The starting design is a helical minibinder of 93 residues, set against the endoribonuclease YbeY from Thermodesulfobium.

Target sequence: MSLVLSKRKRYKLNYIKLKKAIKESMNFLGVGDCELSLLLTDNNEIRILNKEFRKSDCPTDVLSFEGDMNLGVLGDIVISVERAREDFVSGSYGEIIPEVAKKNFESYLLWLVIHGILHNLGFDHNDDVSERKMRSKERDCLEKVSQYL

Starting binder sequence: MTDEEKREIAERFREAARRARSPDDLEDAINRLADDYGLPFDEAVAILSVEFEAAEGAEATGLPPGLTEIVMAVLADLRRQLDRILRLLRRRQ

Predicted starting complex, target first:
């Protein structure tokens, strides 16, 4: 399966719509045939992972783990639903995000996933040029797939 | 989780599998069952894997042979992908 969505418990989310939007985002980004796993979890679990692994520039509500693209594996993305909701409600994103990501919580989660995918594809935001390129890609992808949310 | 609940989950999954048109429909069915029984997704996958591995041949699963092969492949693929991330979490406890 190209996308596996795993969760630790029931969250108040539309999983079918979210899964569809993520699959379409993978298609837009040219990785629709790759394997991606998404784990939806809580603050405690992501803090353990974040403390042990600091391999991503992603916000602390999301971590990404690179796969092996020679094997068609994009990797793993872990999101704390609790932290992501706190950040979404408070507007405390830690960076400038596309306006479409602010429409609803599922759009925000989708942005976190796209952000993690782009990191696994080698995008970064270490200088002004790379940041604009990554943000432009995130925006274009989100605008394309927001219709599913 | 009781043995009776595990059998109920397996029966409900068989009903959903008969209606499934894709591997995604199977994953979605497992997600709904996990929610209904208050289980993490990975635990629901483990329960179903045990139930279907214990069954020998398509007749024992209660599904047509072609669908049985698809179900078994999906469960194996889910376990393989979940094992990747779950190993990271277990190492860090």
């Amino acid at each position: 399966m190209s996308l596996v969505l795993s969760k630790r418990k029931r969250y108040k989310l539309n999983y079918i719509k979210l899964k569809k939007a993520i699959k379409e985002s993978m298609n837009f980004l040219g990785v629709g045939d790759c394997e991606l796993s998404l784990l939806l979890t809580d603050n405690n679990e992501i803090r353990i992972l974040n403390k042990e692994f600091r391999k991503s520039d992603c916000p602390t509500d999301v971590l990404s783990f690179e796969g092996d693209m020679n094997l068609g594996v994009l990797g793993d993305i872990v999101i704390s639903v609790e932290r992501a909701r706190e950040d979404f409600v408070s507007g405390s994103y830690g960076e400038i995000i596309p306006e479409v990501a602010k429409k609803n919580f599922e759009s925000y989660l989708l942005w976190l996933v796209i952000h993690g995918i782009l990191h696994n594809l080698g995008f970064d935001h270490n200088d002004d040029v790379s940041e604009r390129k990554m943000r432009s890609k995130e925006r274009d992808c989100l605008e394309k797939v927001s219709q599913y949310l | 989780m009781t043995d009776e609940e595990k059998r109920e989950i397996a029966e409900r999954f068989r009903e959903a599998a008969r209606r499934a048109r894709s591997p995604d429909d199977l994953e979605d069915a497992i997600n709904r069952l996990a929610d209904d029984y208050g289980l993490p997704f990975d635990e629901a996958v483990a329960i179903l894997s045990v139930e279907f591995e214990a069954a020998e041949g398509a007749e024992a699963t209660g599904l047509p042979p072609g669908l049985t092969e698809i179900v078994m492949a999906v469960l194996a693929d889910l376990r393989r992908q979940l094992d990747r991330i779950l190993r990271l979490l277990r190492r860090r406890q």

All structures and binding effects described here come from computational prediction, and none from a laboratory experiment.

The binder lies along the target's N-terminal segment. Its second helix pairs acidic side chains with the target's Lys7, Lys19 and Lys23, while the start of its third helix meets target residues Ser6 to Arg8. Its fourth helix runs from the target's Met1 and Val4, past Glu35 and Asp76, to a largely hydrophobic patch around Leu49, Phe53 and Phe65.

The first candidate combines F41V and R80K. In terms of binding the target, the pair is predicted to leave the binder far inferior to the running best, here the starting design. The binder's Phe41 rests against the target's Ser6 and shares a backbone hydrogen bond with Lys7, while binder Arg80 forms a salt bridge with target Glu35. The variant has no reliable pose. Lysine keeps the charge and valine gives up much of the bulk, but their effects cannot be separated.

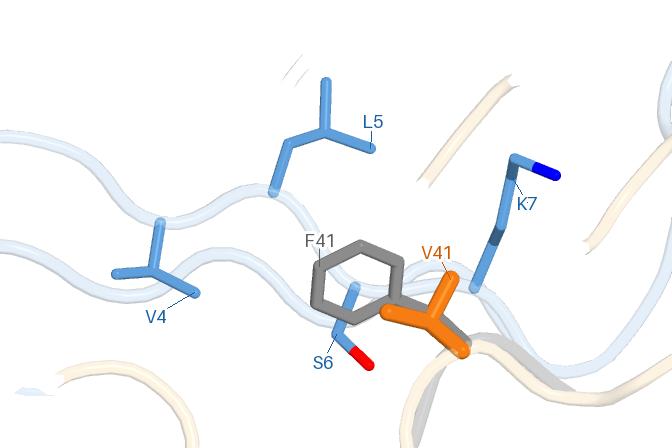
F41V overlaid on the earlier pose near target Val4 to Lys7, with the old side chain gray, the new one orange and target residues blue. Here and below, any dashes link polar atoms that lie close in one sampled model; the text follows the consensus of the predictions, so the two can differ.

As for E27D, the binder is expected to end up binding about as well as before. On the second helix, Glu27 touches the target's Met1, hydrogen-bonds to the Leu5 backbone and pairs with Lys19. The shorter aspartate loses only the hydrogen bond, which therefore seems dispensable. The change is not kept.

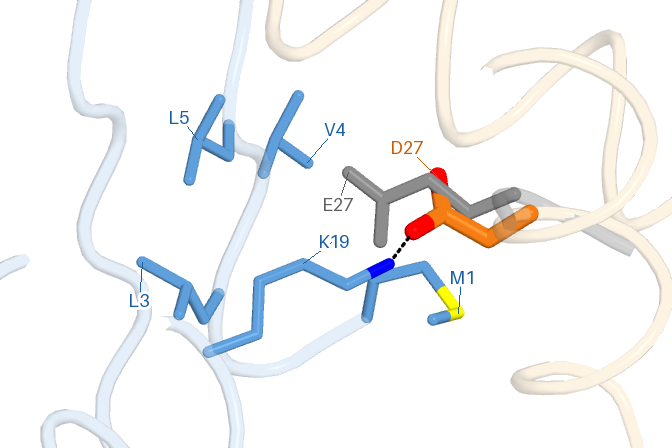
E27D beside target Met1, Leu5 and Lys19.

For the binder in complex with the target, L78F, L86Q and L89M together are predicted to reduce affinity sharply. All three leucines belong to the fourth helix: Leu78 meets the target's Val4, Leu86 grazes Arg8, and Leu89 lies against Glu45 and Leu49. No dependable complex emerges. A larger ring, a polar amide or a more flexible chain could each disturb the fit.

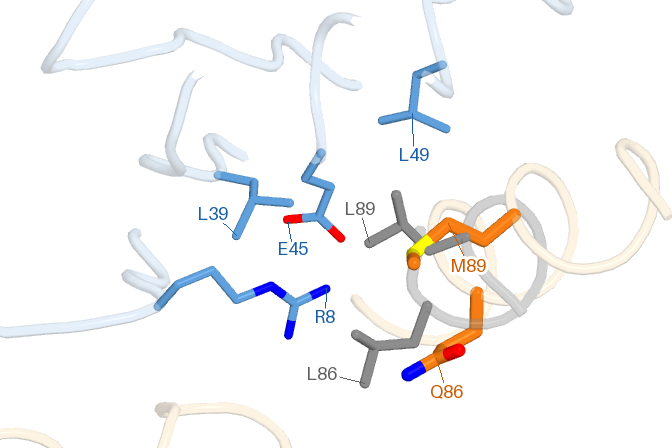
L89M and L86Q near target Arg8, Glu45 and Leu49.

For the F41M variant, the modelled interface binds far worse. The binder finds no convincing placement, and this time a single change is responsible. Methionine could still offer the backbone hydrogen bond to the target's Lys7, so the likely loss is the rigid ring, which may both cover target Ser6 and hold the binder's backbone in position.

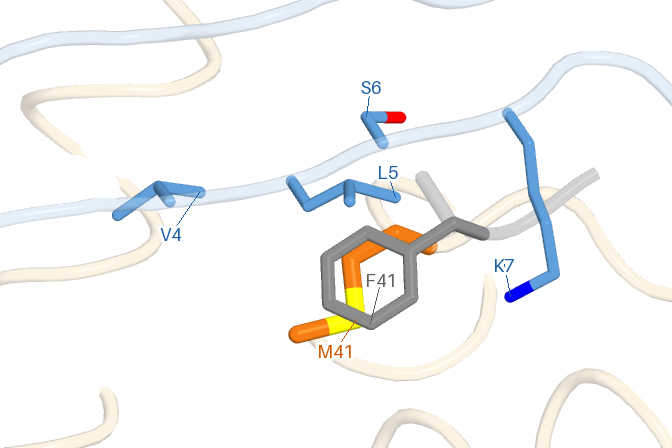
F41M beside target Ser6 and Lys7.

Binding-wise, the variant with D42I and L78M is predicted to be severely impaired. Isoleucine cannot form the salt bridge that binder Asp42 makes with target Arg8, and methionine alters the shape presented to target Val4. Losing the charge pair is a plausible cause, but the pose is too uncertain to reveal new contacts, and neither change is made alone.

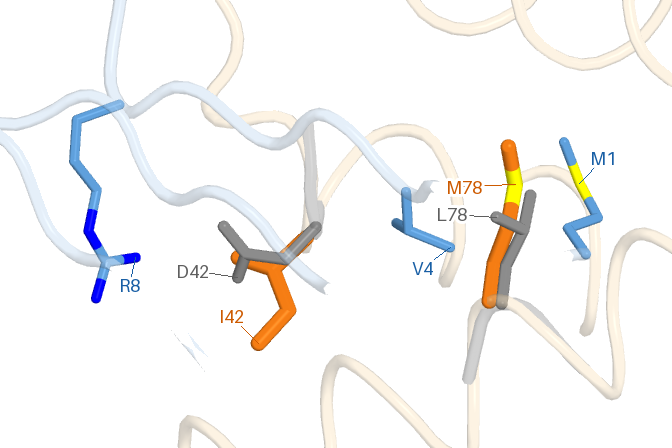
L78M and D42I overlaid on the earlier pose near target Met1, Val4 and Arg8.

In terms of binding the target, E56A presumably leaves the binder on par with the running best. Position 56 lies in a binder loop, where neither glutamate nor alanine makes lasting contact with the target. Glu56 stays.

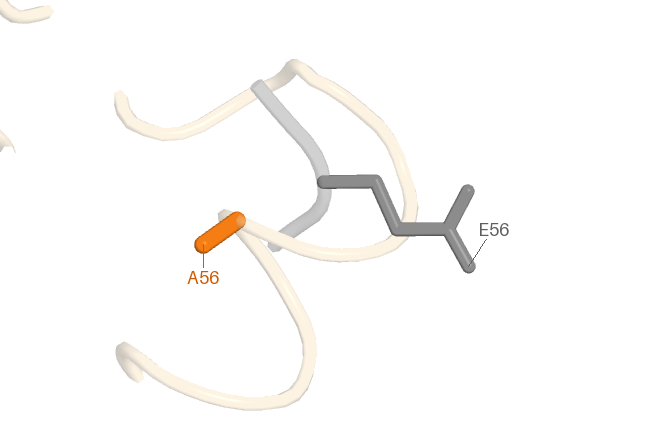
E56A, with no target residue close enough to be drawn.

As for F41L, the binder ends up binding far worse in the prediction. Leucine is hydrophobic, yet replacing the ring beside the target's Ser6 and Lys7 again leaves no trustworthy pose. Taken with the methionine and valine variants, this suggests that the position needs phenylalanine's size and flat shape as well as its greasiness.

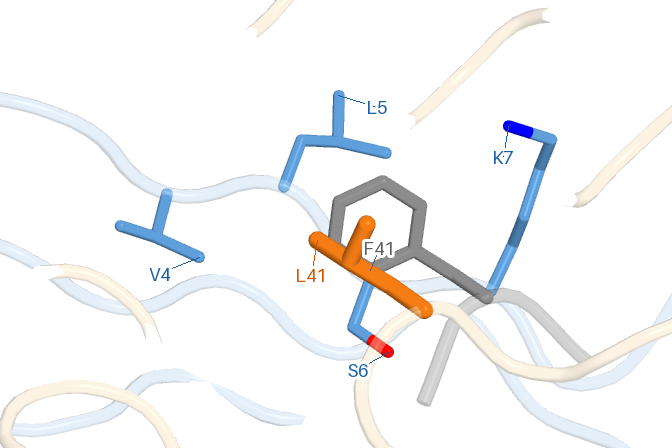
F41L next to target Ser6 and Lys7.

For the complex, the combination of D42I, R80M and L89F is computed to be strongly affinity-reducing. It removes the binder's charged partners for the target's Arg8 and Glu35, and puts a bulky ring where leucine met target Glu45 and Leu49. The binder no longer settles in a credible position. Lost salt bridges or crowding could each be responsible.

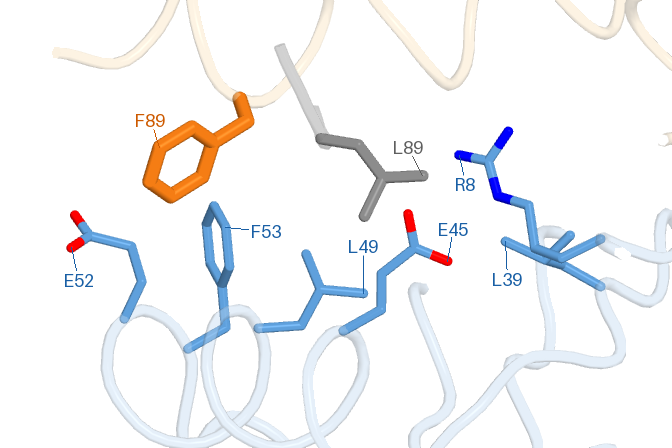
L89F overlaid on the earlier pose near target Glu45, Leu49 and Phe53.

For the variant carrying E27V, L78I and R92V, the interface is predicted to bind much as before. The binder's Val27 still touches target Met1 but loses the bonds to Leu5 and Lys19, and its Ile78 contacts Met1 in place of Val4. Binder Val92 trades a salt bridge with target Glu52 for packing against Ile48, Glu52 and Phe53. Elsewhere, binder Asn31 bonds to the target's Leu5 backbone and binder Asp36 pairs with target Arg10. Gains may offset losses, and the starting design remains the running best.

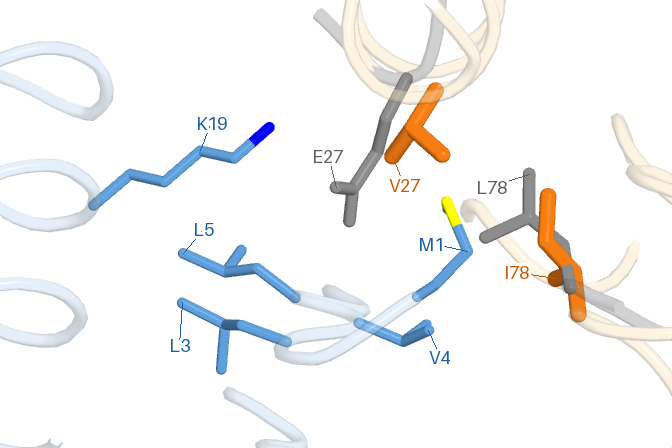
E27V and L78I near target Met1, Val4, Leu5 and Lys19.

Binding-wise, the variant with R80N, Q81M and R84N is expected to be badly impaired. These changes strip a polar cluster from the fourth helix. The two arginines pair with the target's Glu35 and Asp76, while binder Gln81 hydrogen-bonds to the target's Met1 backbone and touches Val4 and Glu35. Asparagine is short and neutral, and methionine has no amide, which may explain why no reliable pose remains.

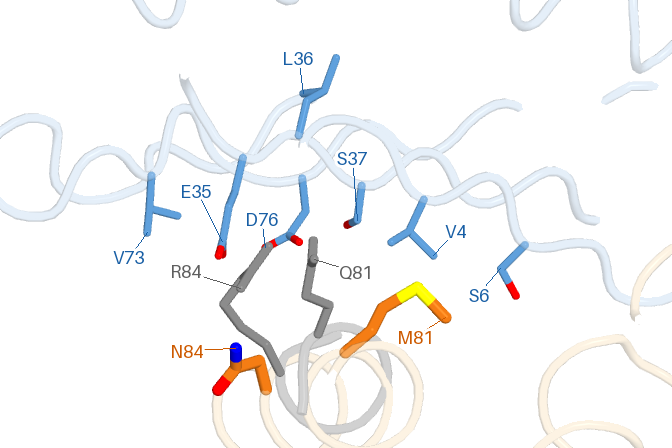
Q81M and R84N overlaid on the earlier pose near target Val4, Glu35 and Asp76.

In terms of binding the target, D24N with Q81E presumably makes the binder far inferior to the running best. The first change removes the charge that pairs with target Lys23. The second puts an acid beside target Glu35, which already has binder Asp77 nearby. Repulsion is a reasonable guess, though the complex is too poorly defined to check it.

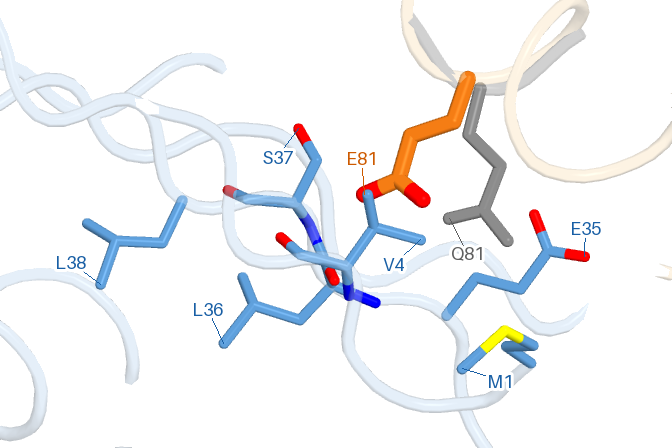
Q81E overlaid on the earlier pose near target Met1, Val4 and Glu35.

As for S22T, L82T and L86M together, the binder is predicted to end up binding better. Loop position 22 has no stable contact before or after. On the fourth helix, Thr82 gives up leucine's packing on target Val4 and just brushes Ser6, while Met86 lies against target Arg8, which leucine only grazed. Binder Phe41 also gains packing on target Lys7, although binder Arg92 comes near the like-charged target Lys51. A closer fit along target residues 6 to 8 may explain the gain, but no single change can claim it. All three enter the running best.

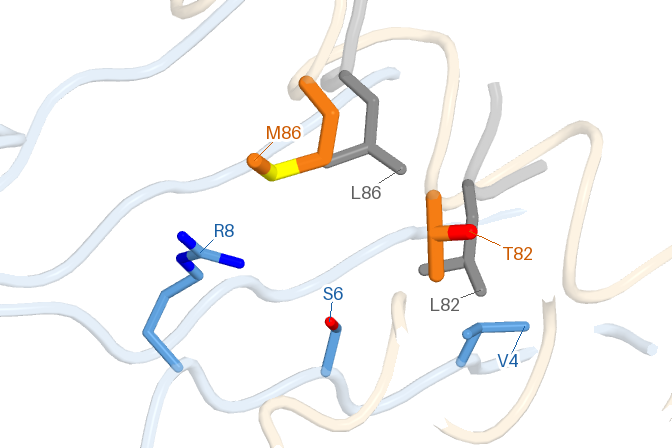
L82T and L86M near target Val4, Ser6 and Arg8.

For the binder in complex with the target, E27R, L89M and R91E are together predicted to cut affinity heavily. Two charges are reversed: binder position 27 turns positive near target Lys19, and position 91 turns negative where it paired with target Glu52. Methionine also replaces the leucine lying against the target's Glu45, Ile48 and Leu49. No credible pose results, plausibly because two attractions become repulsions.

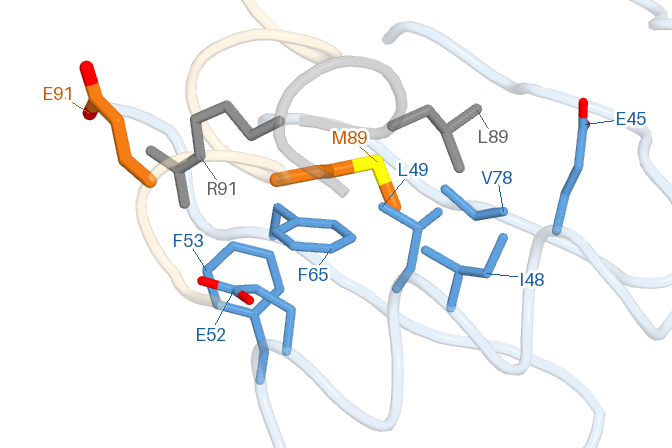
L89M and R91E overlaid on the earlier pose near target Glu45, Leu49 and Glu52.

For the E27Q variant, the modelled interface binds better. Glutamine gives up the salt bridge to the target's Lys19, keeps the Met1 contact, and hydrogen-bonds to the backbone of both Leu3 and Leu5. Its amide can donate as well as accept hydrogen bonds, which probably suits an exposed strand better than a carboxylate does. Nearby, binder Asn31 gains hydrogen bonds to target Leu5 and Lys7, and binder Asp24 touches target Met1. The change joins the running best.

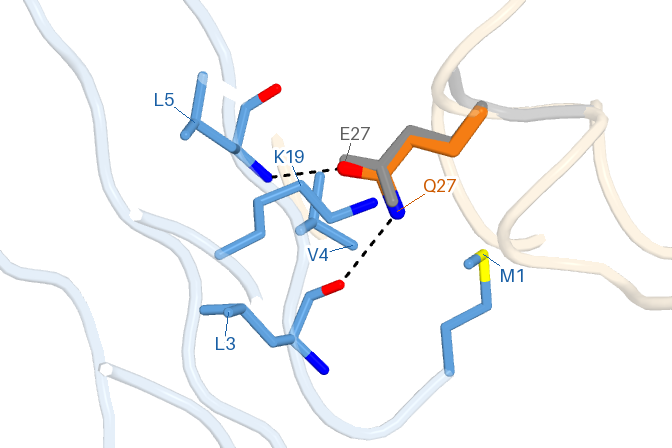
E27Q beside target Met1, Leu3, Leu5 and Lys19.

Binding-wise, the variant with L88M and R92G is predicted to be improved. The binder's Met88 keeps leucine's contacts with the target's Leu49 and Phe53 and also reaches Phe65. Gly92 gives up the salt bridge to target Glu52 and only skims the surface. Binder Arg84 gains a hydrogen bond to the target's Phe65 backbone, and binder Arg91 settles against target Phe53, while binder Asp24 leaves target Met1. Fuller coverage of the aromatic patch may outweigh the losses. Both changes are carried forward, with the credit undivided.

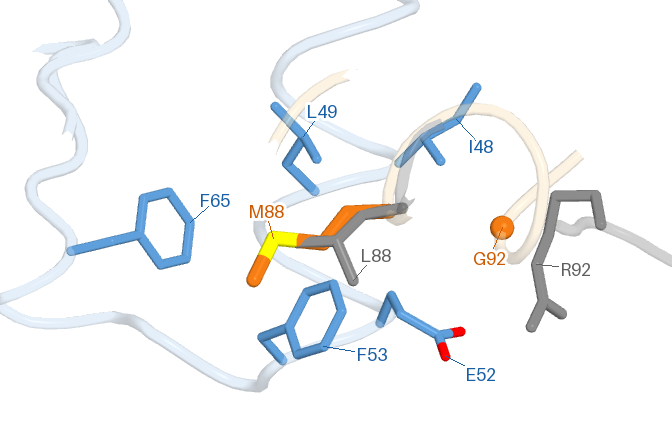
L88M and R92G near target Leu49, Glu52, Phe53 and Phe65.

In terms of binding the target, D35W is expected to make the binder far inferior to the running best. On the second helix, Asp35 pairs with the target's Lys7 and lies against Arg10. With tryptophan there, the binder has no dependable placement. This basic stretch appears to prefer a small acid, though lost charge and added bulk could both matter.

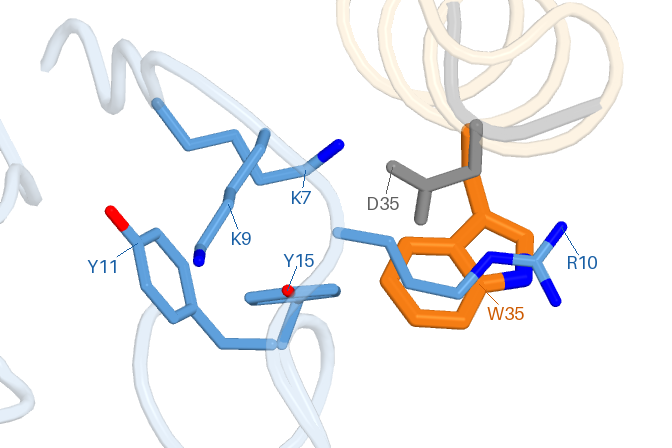
D35W overlaid on the earlier pose near target Lys7, Lys9 and Arg10.

As for Q27E, I85M and M86W, the binder ends up binding far worse in the model. Its Glu27 regains the salt bridge to target Lys19 but loses the Leu3 hydrogen bond and a contact with Val4. Binder Met85 keeps target Asp76 but shifts from Phe65 and Val78 to Ser37 and Leu39, while binder Trp86 packs against target Arg8. Binder Asp28 and Gln81 lose packing on target Ile16 and Glu35, respectively, and binder Arg84 loses its bond to target Phe65. The fit seems to loosen in several places at once.

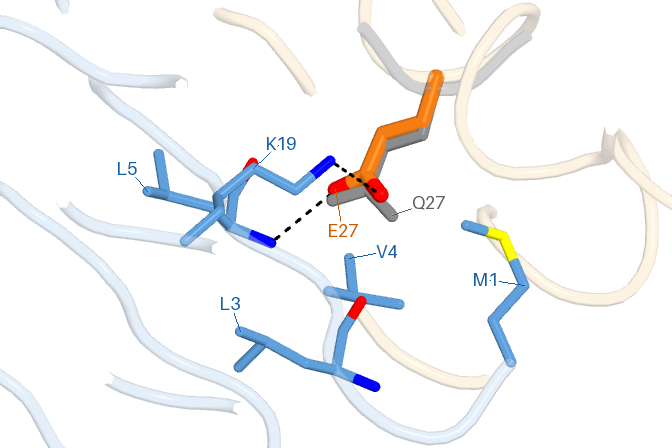
Q27E near target Leu3, Val4, Leu5 and Lys19.

For the complex, Q27E with M86L is predicted to reduce affinity. The binder's Glu27 again trades target Leu3 and Val4 for Lys19, while position 86 only grazes target Arg8 with either side chain. Binder Phe41 gains packing on target Lys7, but binder Arg84 loses its bond to target Phe65 and binder Ile85 leaves target Val78. The result agrees with the earlier preference for glutamine. The smaller drop hints that I85M or M86W adds harm in the previous candidate.

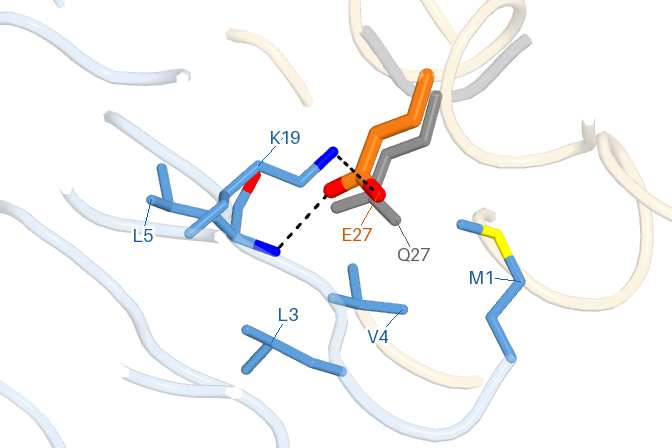
Q27E beside target Met1, Leu3, Leu5 and Lys19.

The best design overall therefore carries S22T, E27Q, L82T, L86M, L88M and R92G. It has a confidently modelled interface and is predicted to bind far better than the start.

Final binder sequence: MTDEEKREIAERFREAARRARTPDDLQDAINRLADDYGLPFDEAVAILSVEFEAAEGAEATGLPPGLTEIVMAVLADLRRQTDRIMRMLRRGQ

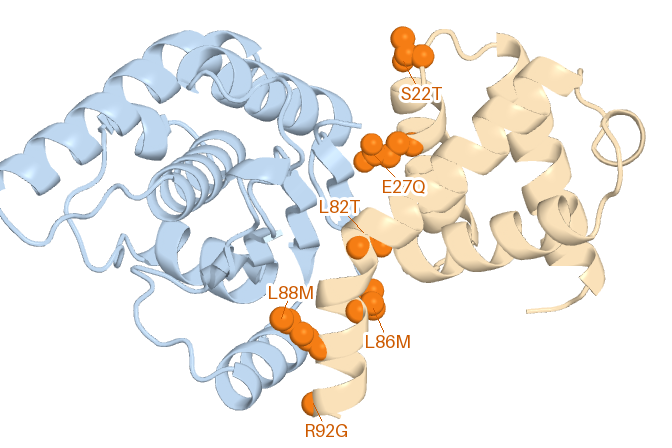
The whole final complex, with the target pale blue, the binder pale orange and side chains that differ from the start as orange spheres.

The predictions favor a binder that grips the target's N-terminal strand. The best evidence, from single changes, supports phenylalanine at binder position 41 beside target Ser6 and Lys7, glutamine at 27 for the backbone of target Leu3 and Leu5, and aspartate at 35 facing target Lys7 and Arg10.

Combined changes suggest, less firmly, keeping binder Asp24 and Asp42 opposite the target's basic residues, Arg80 and Arg84 opposite its Glu35 and Asp76, and a neutral Gln81 between them. The target's patch around Leu49, Phe53, Phe65 and Val78 appears to suit the binder's hydrophobic Ile85, Met88 and Leu89, while binder positions 56 and 92 seem tolerant. The predictions argue against aliphatic replacements for the ring at 41, a bulky neutral residue at 35, and changes that turn a salt bridge into a meeting of like charges.